The target was the mannitol-specific phosphotransferase enzyme IIA component from bacteria: MENIRIGLSSVSKEDAIRMAGQILVDSGYAGVEYIDAMLQREADLSTYIGNGTAIPHGVSEAKKAIIKTGICILQFPDGIDYGDEKVYLMIGIAGVGNEHLLILSNLAEILEDESKVLDLRTTTDIDFVYKQFTNQ

The starting binder was a nanobody, numbered here sequentially along its chain: QVQLQESGGGLVQAGGSLRLSCAASGSISSIQQYGWYRQAPGKEREFVAAIFISGVTLYRDSVKGRFTISRDNAKNTVYLQMNSLKPEDTAVYYCAAGEILLPLSIDYWGQGTQVTVSS

Computed backbone of the complex, before any changes:
């Protein structure tokens, strides 16, 4: 699963978002201009949602850069600085609409479950991460 | 377009409770999620709670167990019940709405309502 990166070394918030955006581009989910859109969205209003988790995605005007809906998962065991918070789990998202995909409709349910989020931030098992986001 | 109007803010002592309301009007059939954000003086606006049309809820760590987001579909109103309030909860609270299910994808903002928690 090339969209999942666990055990990553800590970097700046902006570099982590660039890394997530590049994975979305390399996987064919978005064009390269989406990376700057993700950075702009984070600067406008942080995507930190609690439990050491952030969900970087582009501003709504950047939907034209999205080729198809997809996500990437980056795990930083030592955390990265997000202002007053630390992020250990970054979920980069390219989303094109509400009628698309089990992944987006299930994402809120996964994030609601504190124990799943804690497991995702700490696991060394990449297949476990894959199964959580595919309901397999 | 969607209009969001908050109410229910005010001054309350620490340990007290407040219930914020957000009335939604306009083209609301396209809304997939509602949320509450807050901004304290000198700080960036931050996520507090969200509710999706599925009924799923998300909360910022520091408010979980104390705050409850809910909605009344018949009244097109979203609520934030805030219990066990702390001075750190002092902020302007904004209602937010988004047209896609992507968490924290916000298309519309309310004007904000002040919540002040005194010690």
């Amino acid at each position: 699963m090339e969209n999942i990166r666990i055990g990553l070394s800590s970097v700046s918030k902006e570099d982590a978002i660039r890394m997530a955006g590049q994975i979305l581009v390399d996987s064919g989910y978005a064009g390269v201009e989406y990376i700057d859109a993700m950075l702009q969205r984070e600067a406008d209003l942080s995507t930190y949602i609690g439990n050491g988790t952030a969900i970087p995605h582009g501003v709504s005007e950047a939907k034209k850069a999205i080729i198809k809906t997809g996500i990437c998962i980056l795990q930083f065991p030592d955390g990265i600085d997000y202002g007053d918070e630390k992020v250990y789990l970054m979920i980069g998202i390219a989303g094109v609409g509400n009628e698309h995909l089990l992944i987006l409709s299930n994402l809120a349910e996964i994030l609601e479950d504190e124990s799943k989020v804690l497991d995702l931030r700490t696991t060394t098992d990449i297949d476990f991460v894959y199964k959580q986001f595919t309901n397999q | 377009q969607v209009q969001l109007q908050e109410s229910g803010g005010g001054l309350v002592q620490a340990g007290g409770s407040l219930r914020l309301s957000c009335a939604a009007s306009g083209s609301i059939s396209s809304i997939q999620q509602y949320g509450w954000y807050r901004q304290a003086p000198g700080k960036e606006r931050e996520f507090v709670a969200a509710i999706f049309i599925s009924g799923v809820t998300l909360y910022r760590d520091s408010v979980k167990g104390r705050f409850t987001i809910s909605r009344d579909n018949a009244k097109n109103t979203v609520y934030l019940q805030m219990n066990s309030l702390k001075p750190e909860d002092t902020a302007v609270y904004y209602c937010a709405a988004g047209e896609i299910l992507l968490p924290l994808s916000i298309d519309y903002w309310g004007q904000g309502t002040q919540v002040t928690v005194s010690s």

The site combined a target helix, running through L104, A108, L111 and E112, with loops around L45, I49, H57 and G97. The binder's CDR2 lay against the helix, its CDR3 touched both helix and loops, and framework residues covered target L45 and I49. All structures and binding outcomes described here were computed, and none was measured. Each variant was compared with the baseline, the best design up to that point.

Variant I100S, in CDR3, had higher predicted affinity than the starting design. The isoleucine had only grazed target K63 and N98, and the serine made no steady contact, so the contacts did not explain the gain. Possibly a small polar residue suited a spot where a hydrophobic one found little to bury itself against. I100S entered the baseline.

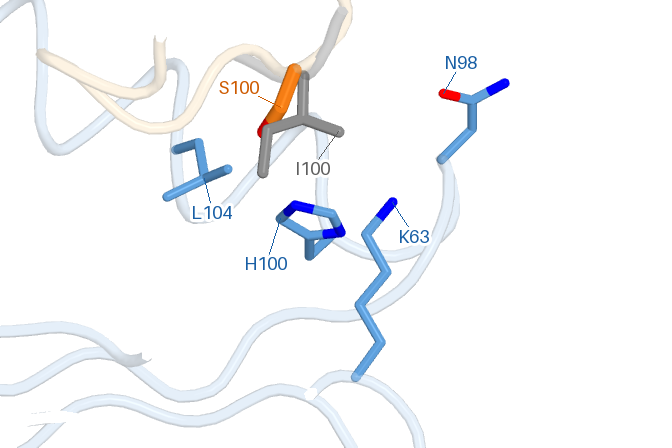
Binder change I100S, with the old side chain in gray, the new one in orange, and target K63, N98, H100 and L104 in blue. These views use one predicted model apiece and draw its polar contacts as dashes; a bond that most other predictions lack is treated as absent in the text.

In the L101Y variant, one step along CDR3, the modelled interaction was preserved. The binder's leucine had rested on target L101 and L104, whereas tyrosine only brushed target L104. That packing appeared to matter little, and the baseline kept leucine.

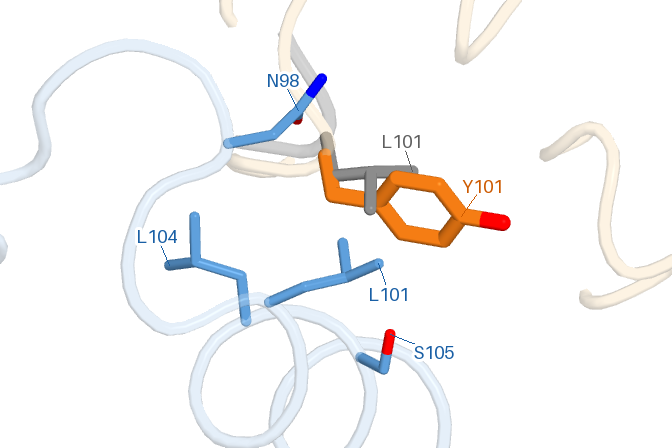
Binder change L101Y beside target N98, L101, L104 and S105.

Predicted affinity following L102I, also in CDR3, turned out higher. Leucine had packed against target H57 and the strand residue I93; isoleucine kept both and added target G95 and L104. These side chains are equal in size but branch at different carbons, so the gain probably came from a better match of shape. L102I was carried forward.

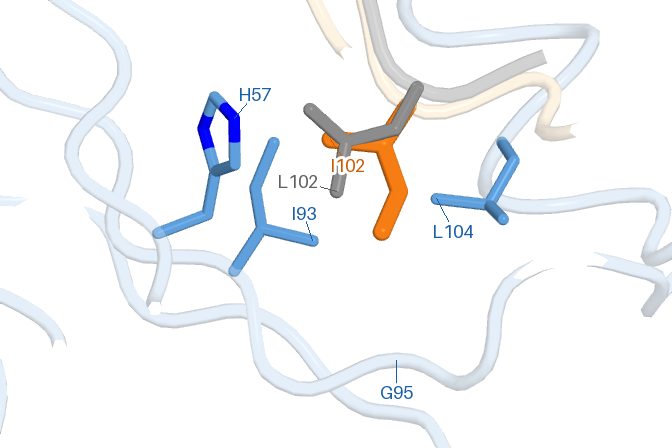
Binder change L102I among target H57, I93, G95 and L104.

The modelled interface after S100L was plausibly less stable. In this baseline, serine lay against target G97 and shared a backbone-to-backbone hydrogen bond with it, while leucine only skimmed target G97 and N98. Contacts appeared elsewhere, including a hydrogen bond from binder D107 to target S60, but binder V56 and T57 lost hold of target E112. A bulky residue beside this loop may have shifted the whole binder. Serine stayed.

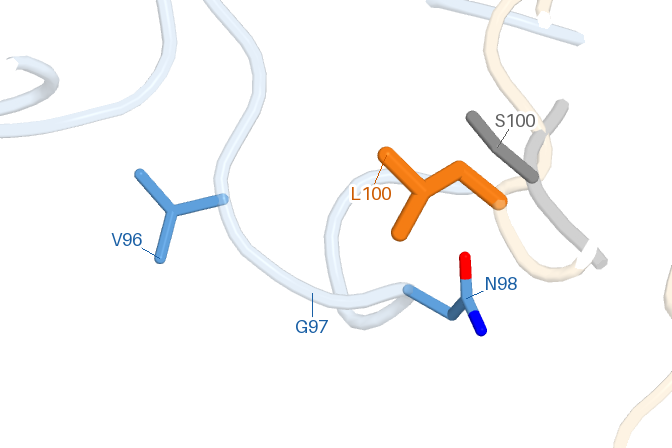
Binder change S100L beside target V96, G97 and N98.

Variant S105H, in CDR3, was similar to the baseline in predicted affinity. Serine had made only glancing contact with target H57, and the longer histidine reached a hydrogen bond with target S60. A surface hydrogen bond competes with water, which may be why it brought no clear benefit. The change was not kept.

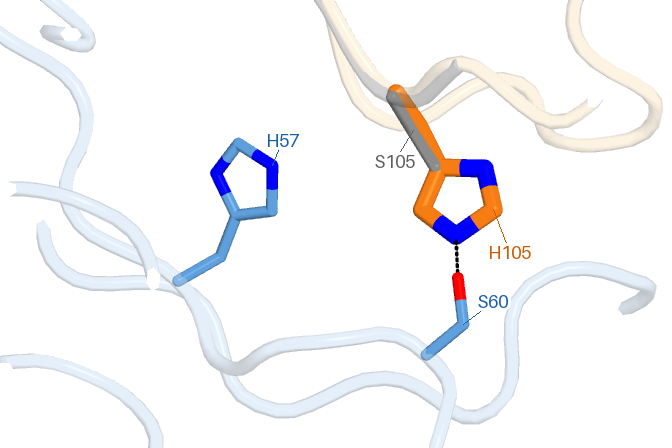
Binder change S105H near target H57 and S60.

In the variant combining L58K in CDR2 with E99Q in CDR3, the predicted interaction was greatly weakened. Binder L58 had packed against target L111 and E112, while binder E99 had scarcely reached target G97 and N98. The variant could not be placed reliably on the target, leaving no new contacts to read. A charged lysine against a hydrophobic patch was a plausible cause, but the two changes were not separated. Both were dropped.

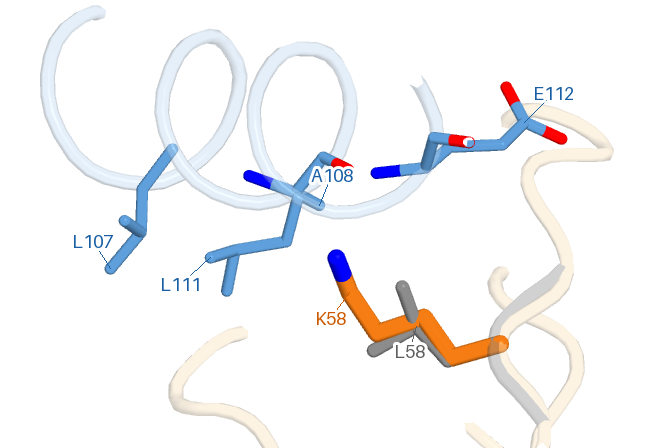
Binder change L58K, overlaid on the earlier design's pose, with target L107, A108, L111 and E112.

Computed affinity following P103G, in CDR3, turned out far lower. Proline had sat against target I55, L107 and L111, a hydrophobic cluster where a loop met the helix. With glycine, no dependable bound arrangement emerged. Glycine lacks both proline's nonpolar ring and its restraint on the backbone, and either loss could have mattered. Proline stayed.

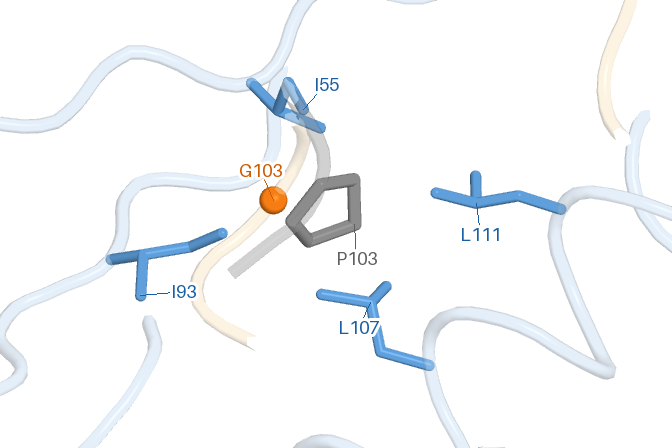
Binder change P103G, overlaid on the earlier design's pose, with target I55, I93, L107 and L111.

After V56L in CDR2 and S105L in CDR3, the modelled interface was plausibly less stable. At binder position 56, leucine kept valine's contacts with target A108 and E109 but lost E112. At 105, leucine packed against target H57 and V59, where serine had hardly touched H57. Binder T57 lost its hydrogen bonds to target E112, and binder K64 traded packing on target E114 for a bond to the E112 backbone. The disturbance along the helix may have outweighed the added contacts, though neither change could be blamed alone. Neither was kept.

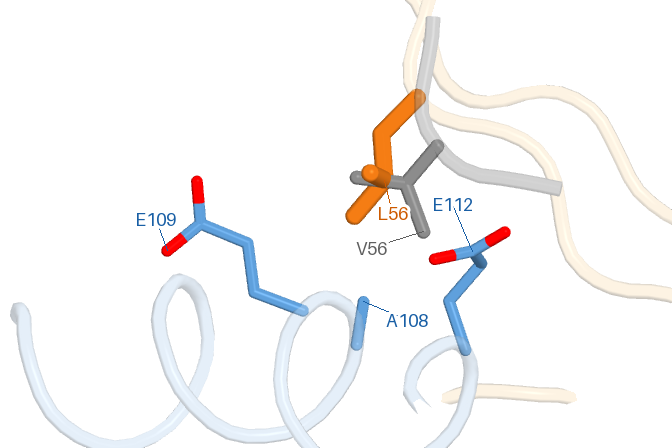
Binder change V56L against target A108, E109 and E112.

Variant L58R had far lower predicted affinity than the baseline. Where leucine had rested on target L111 and E112, arginine left the binder without a credible placement. A positive charge might have looked attractive beside a glutamate, but the position apparently needed a nonpolar group against target L111. This single change also suggested that lysine could have sufficed for the earlier loss with L58K and E99Q. Leucine stayed.

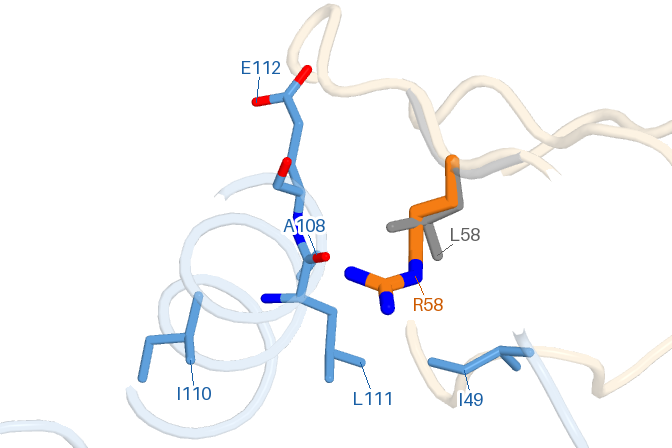
Binder change L58R, overlaid on the earlier design's pose, with target I49, A108, L111 and E112.

When L101Y was tried again, now alongside binder I102, the modelled interaction was preserved. Leucine had packed against target H100 and L104 in this baseline, and tyrosine lay on target L104 and S105. One patch of contact seemed to substitute for another, and the baseline did not change.

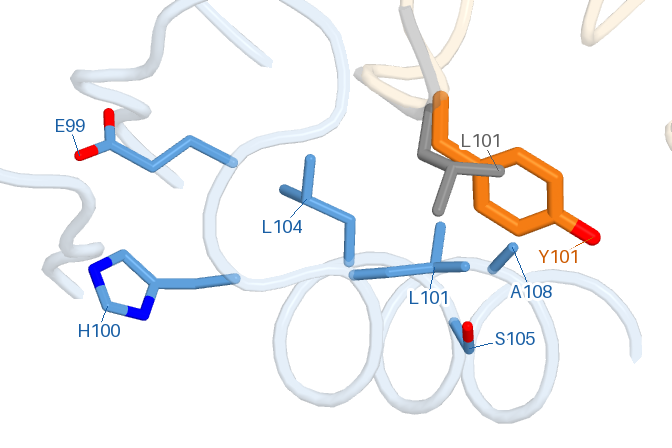
Binder change L101Y near target H100, L101, L104 and S105.

Predicted affinity following S100I, which restored the starting residue, turned out lower. Isoleucine still touched target G97 but lacked serine's backbone hydrogen bond to it. Both large hydrophobic residues had now ranked below serine, suggesting that a small or polar side chain let CDR3 settle more comfortably against this loop. Serine was retained.

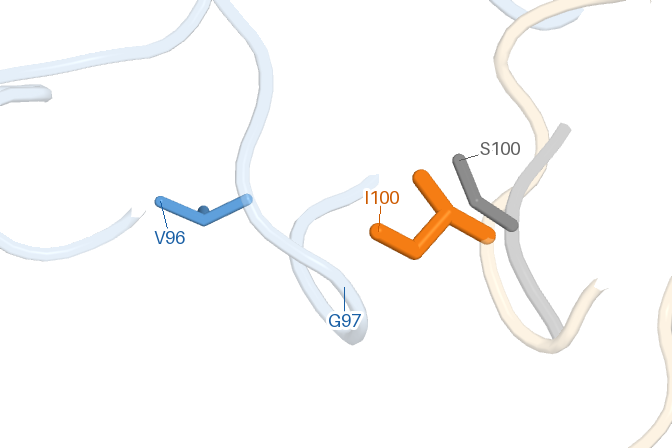
Binder change S100I beside target V96 and G97.

The modelled interface after G98S and L104G, both in CDR3, was plausibly more stable. Binder position 98 had no steady target contact before or after. At binder position 104, glycine kept the backbone hydrogen bond to target R41 but gave up leucine's packing on target T47, I49 and I55. Binder I102 also lost contact with target L104. These losses did not explain the improvement; a more favorable loop conformation was one possibility, and neither change could be credited separately. Both entered the baseline.

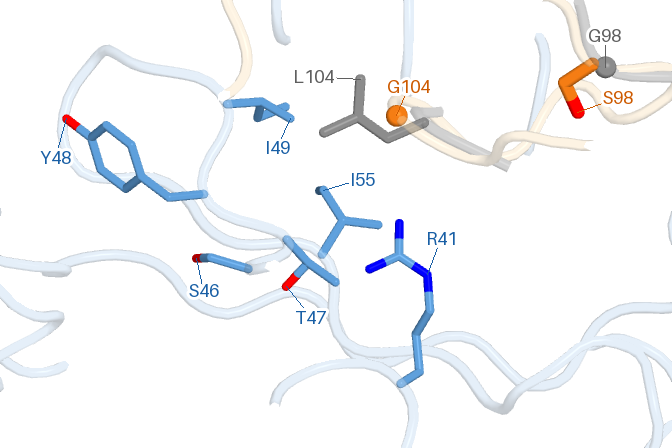
Binder changes L104G and G98S, with target R41, T47, I49 and I55.

Variant V56I, in CDR2, had predicted affinity similar to the new baseline. Isoleucine touched target A108, E109 and E112, just as valine had. Its extra carbon seemed to find nothing useful on the helix, and valine stayed.

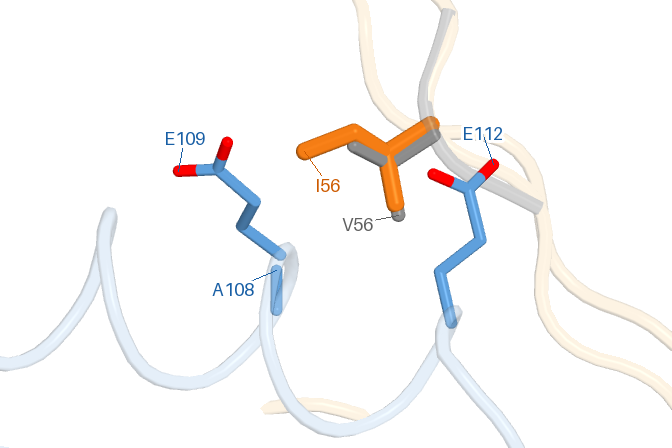
Binder change V56I against target A108, E109 and E112.

In the V56A variant, the computed interaction was preserved. Alanine kept target A108 but no longer reached E109 or E112. Valine's packing against those glutamates therefore appeared to contribute little. The change was not adopted.

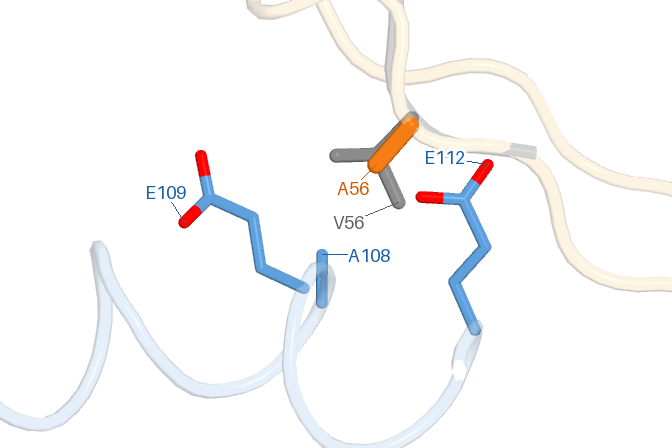
Binder change V56A against target A108, E109 and E112.

Predicted affinity following L101H and S105Y, both in CDR3, turned out essentially unchanged. Histidine exchanged leucine's packing on target H100 and L104 for a backbone hydrogen bond with target G97. Tyrosine, reaching further than serine, lay on target H57 and V96 and bonded to the backbone of target S60. Binder S100 and I102 gained contacts around target V96, while binder Q32 lost target H100 and binder P103 lost target I55. Gains and losses may have cancelled, and the baseline stood.

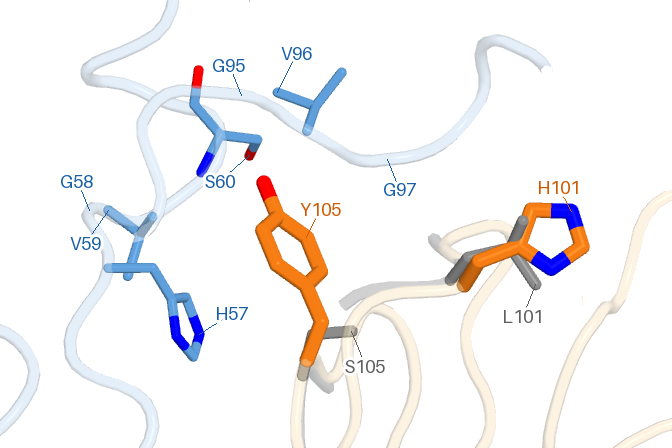
Binder changes L101H and S105Y, with target H57, S60, V96 and G97.

The modelled interface after L58V was plausibly less stable. Valine still met target L111 but lost leucine's contact with target E112. The penalty was milder than with arginine, consistent with a position that needed hydrophobic character first and leucine's reach as well. Leucine was retained.

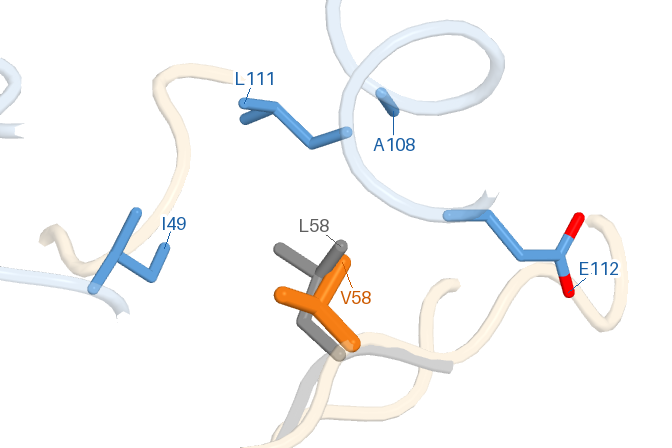
Binder change L58V near target I49, A108, L111 and E112.

Variant Q32M, in CDR1, was similar to the baseline in predicted affinity. Methionine lay against target H100 as glutamine had, suggesting that this contact did not depend on the amide group. Glutamine stayed.

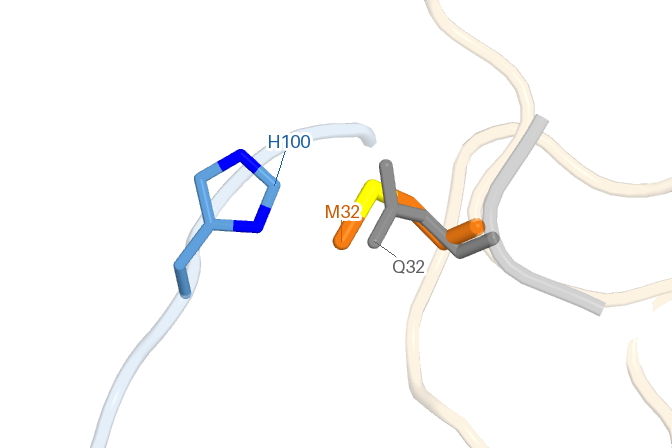
Binder change Q32M beside target H100.

In the Q32N variant, the predicted interaction was preserved. The shorter asparagine kept the packing on target H100 and added a hydrogen bond to it, while binder S100 regained a backbone bond with target G97 that this baseline lacked. The added bonds perhaps only repaid the cost of displacing water. The change was not kept.

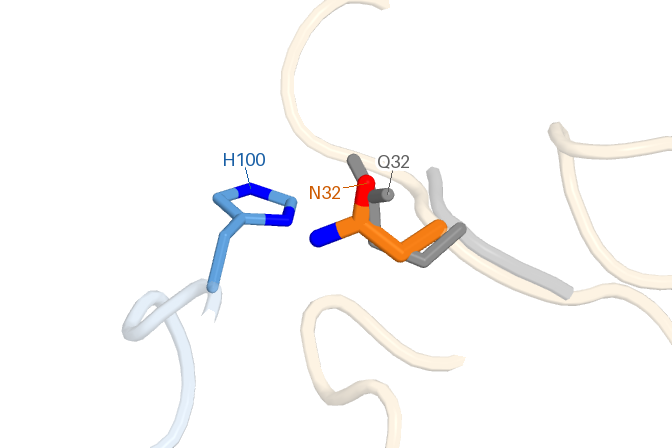
Binder change Q32N beside target H100.

The best design overall carried G98S, I100S, L102I and L104G, had a confidently modelled interface, and ranked far above the start in predicted binding: QVQLQESGGGLVQAGGSLRLSCAASGSISSIQQYGWYRQAPGKEREFVAAIFISGVTLYRDSVKGRFTISRDNAKNTVYLQMNSLKPEDTAVYYCAASESLIPGSIDYWGQGTQVTVSS

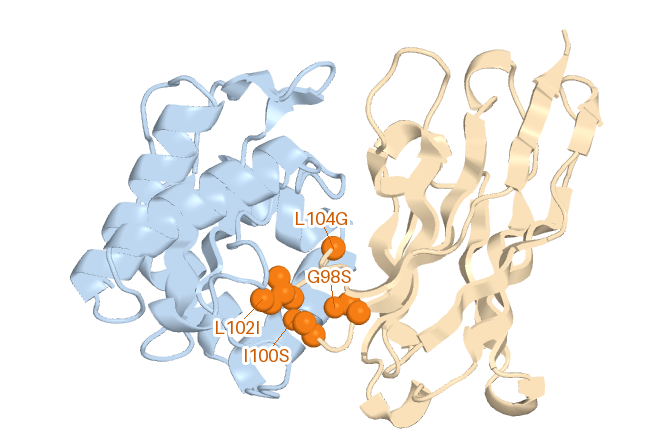
The whole final complex, with the target in pale blue, the binder in pale orange, and side chains that differ from the start as orange spheres.

Taken together, the predictions favored well-fitted nonpolar side chains at three binder positions: leucine at 58 against target L111 and E112, proline at 103 against target I55, L107 and L111, and isoleucine at 102 against target H57, I93 and G95. They also favored a small polar serine at 100, beside target G97, and binder S98 with G104 as a pair. Around this core, binder T57 hydrogen-bonded to target E112, binder R60 and K64 formed salt bridges with target E85 and E114 respectively, and binder Y37, R45, F47 and W109 covered target L45 and I49. Those positions were never varied, so their importance was untested.

Binder positions 32, 56, 101 and 105 accepted several substitutions without predicted gain, even when new hydrogen bonds formed. The changes to avoid, according to the predictions, were a positive charge or the shorter valine at 58, glycine at 103, a bulky hydrophobic residue at 100, and V56L combined with S105L.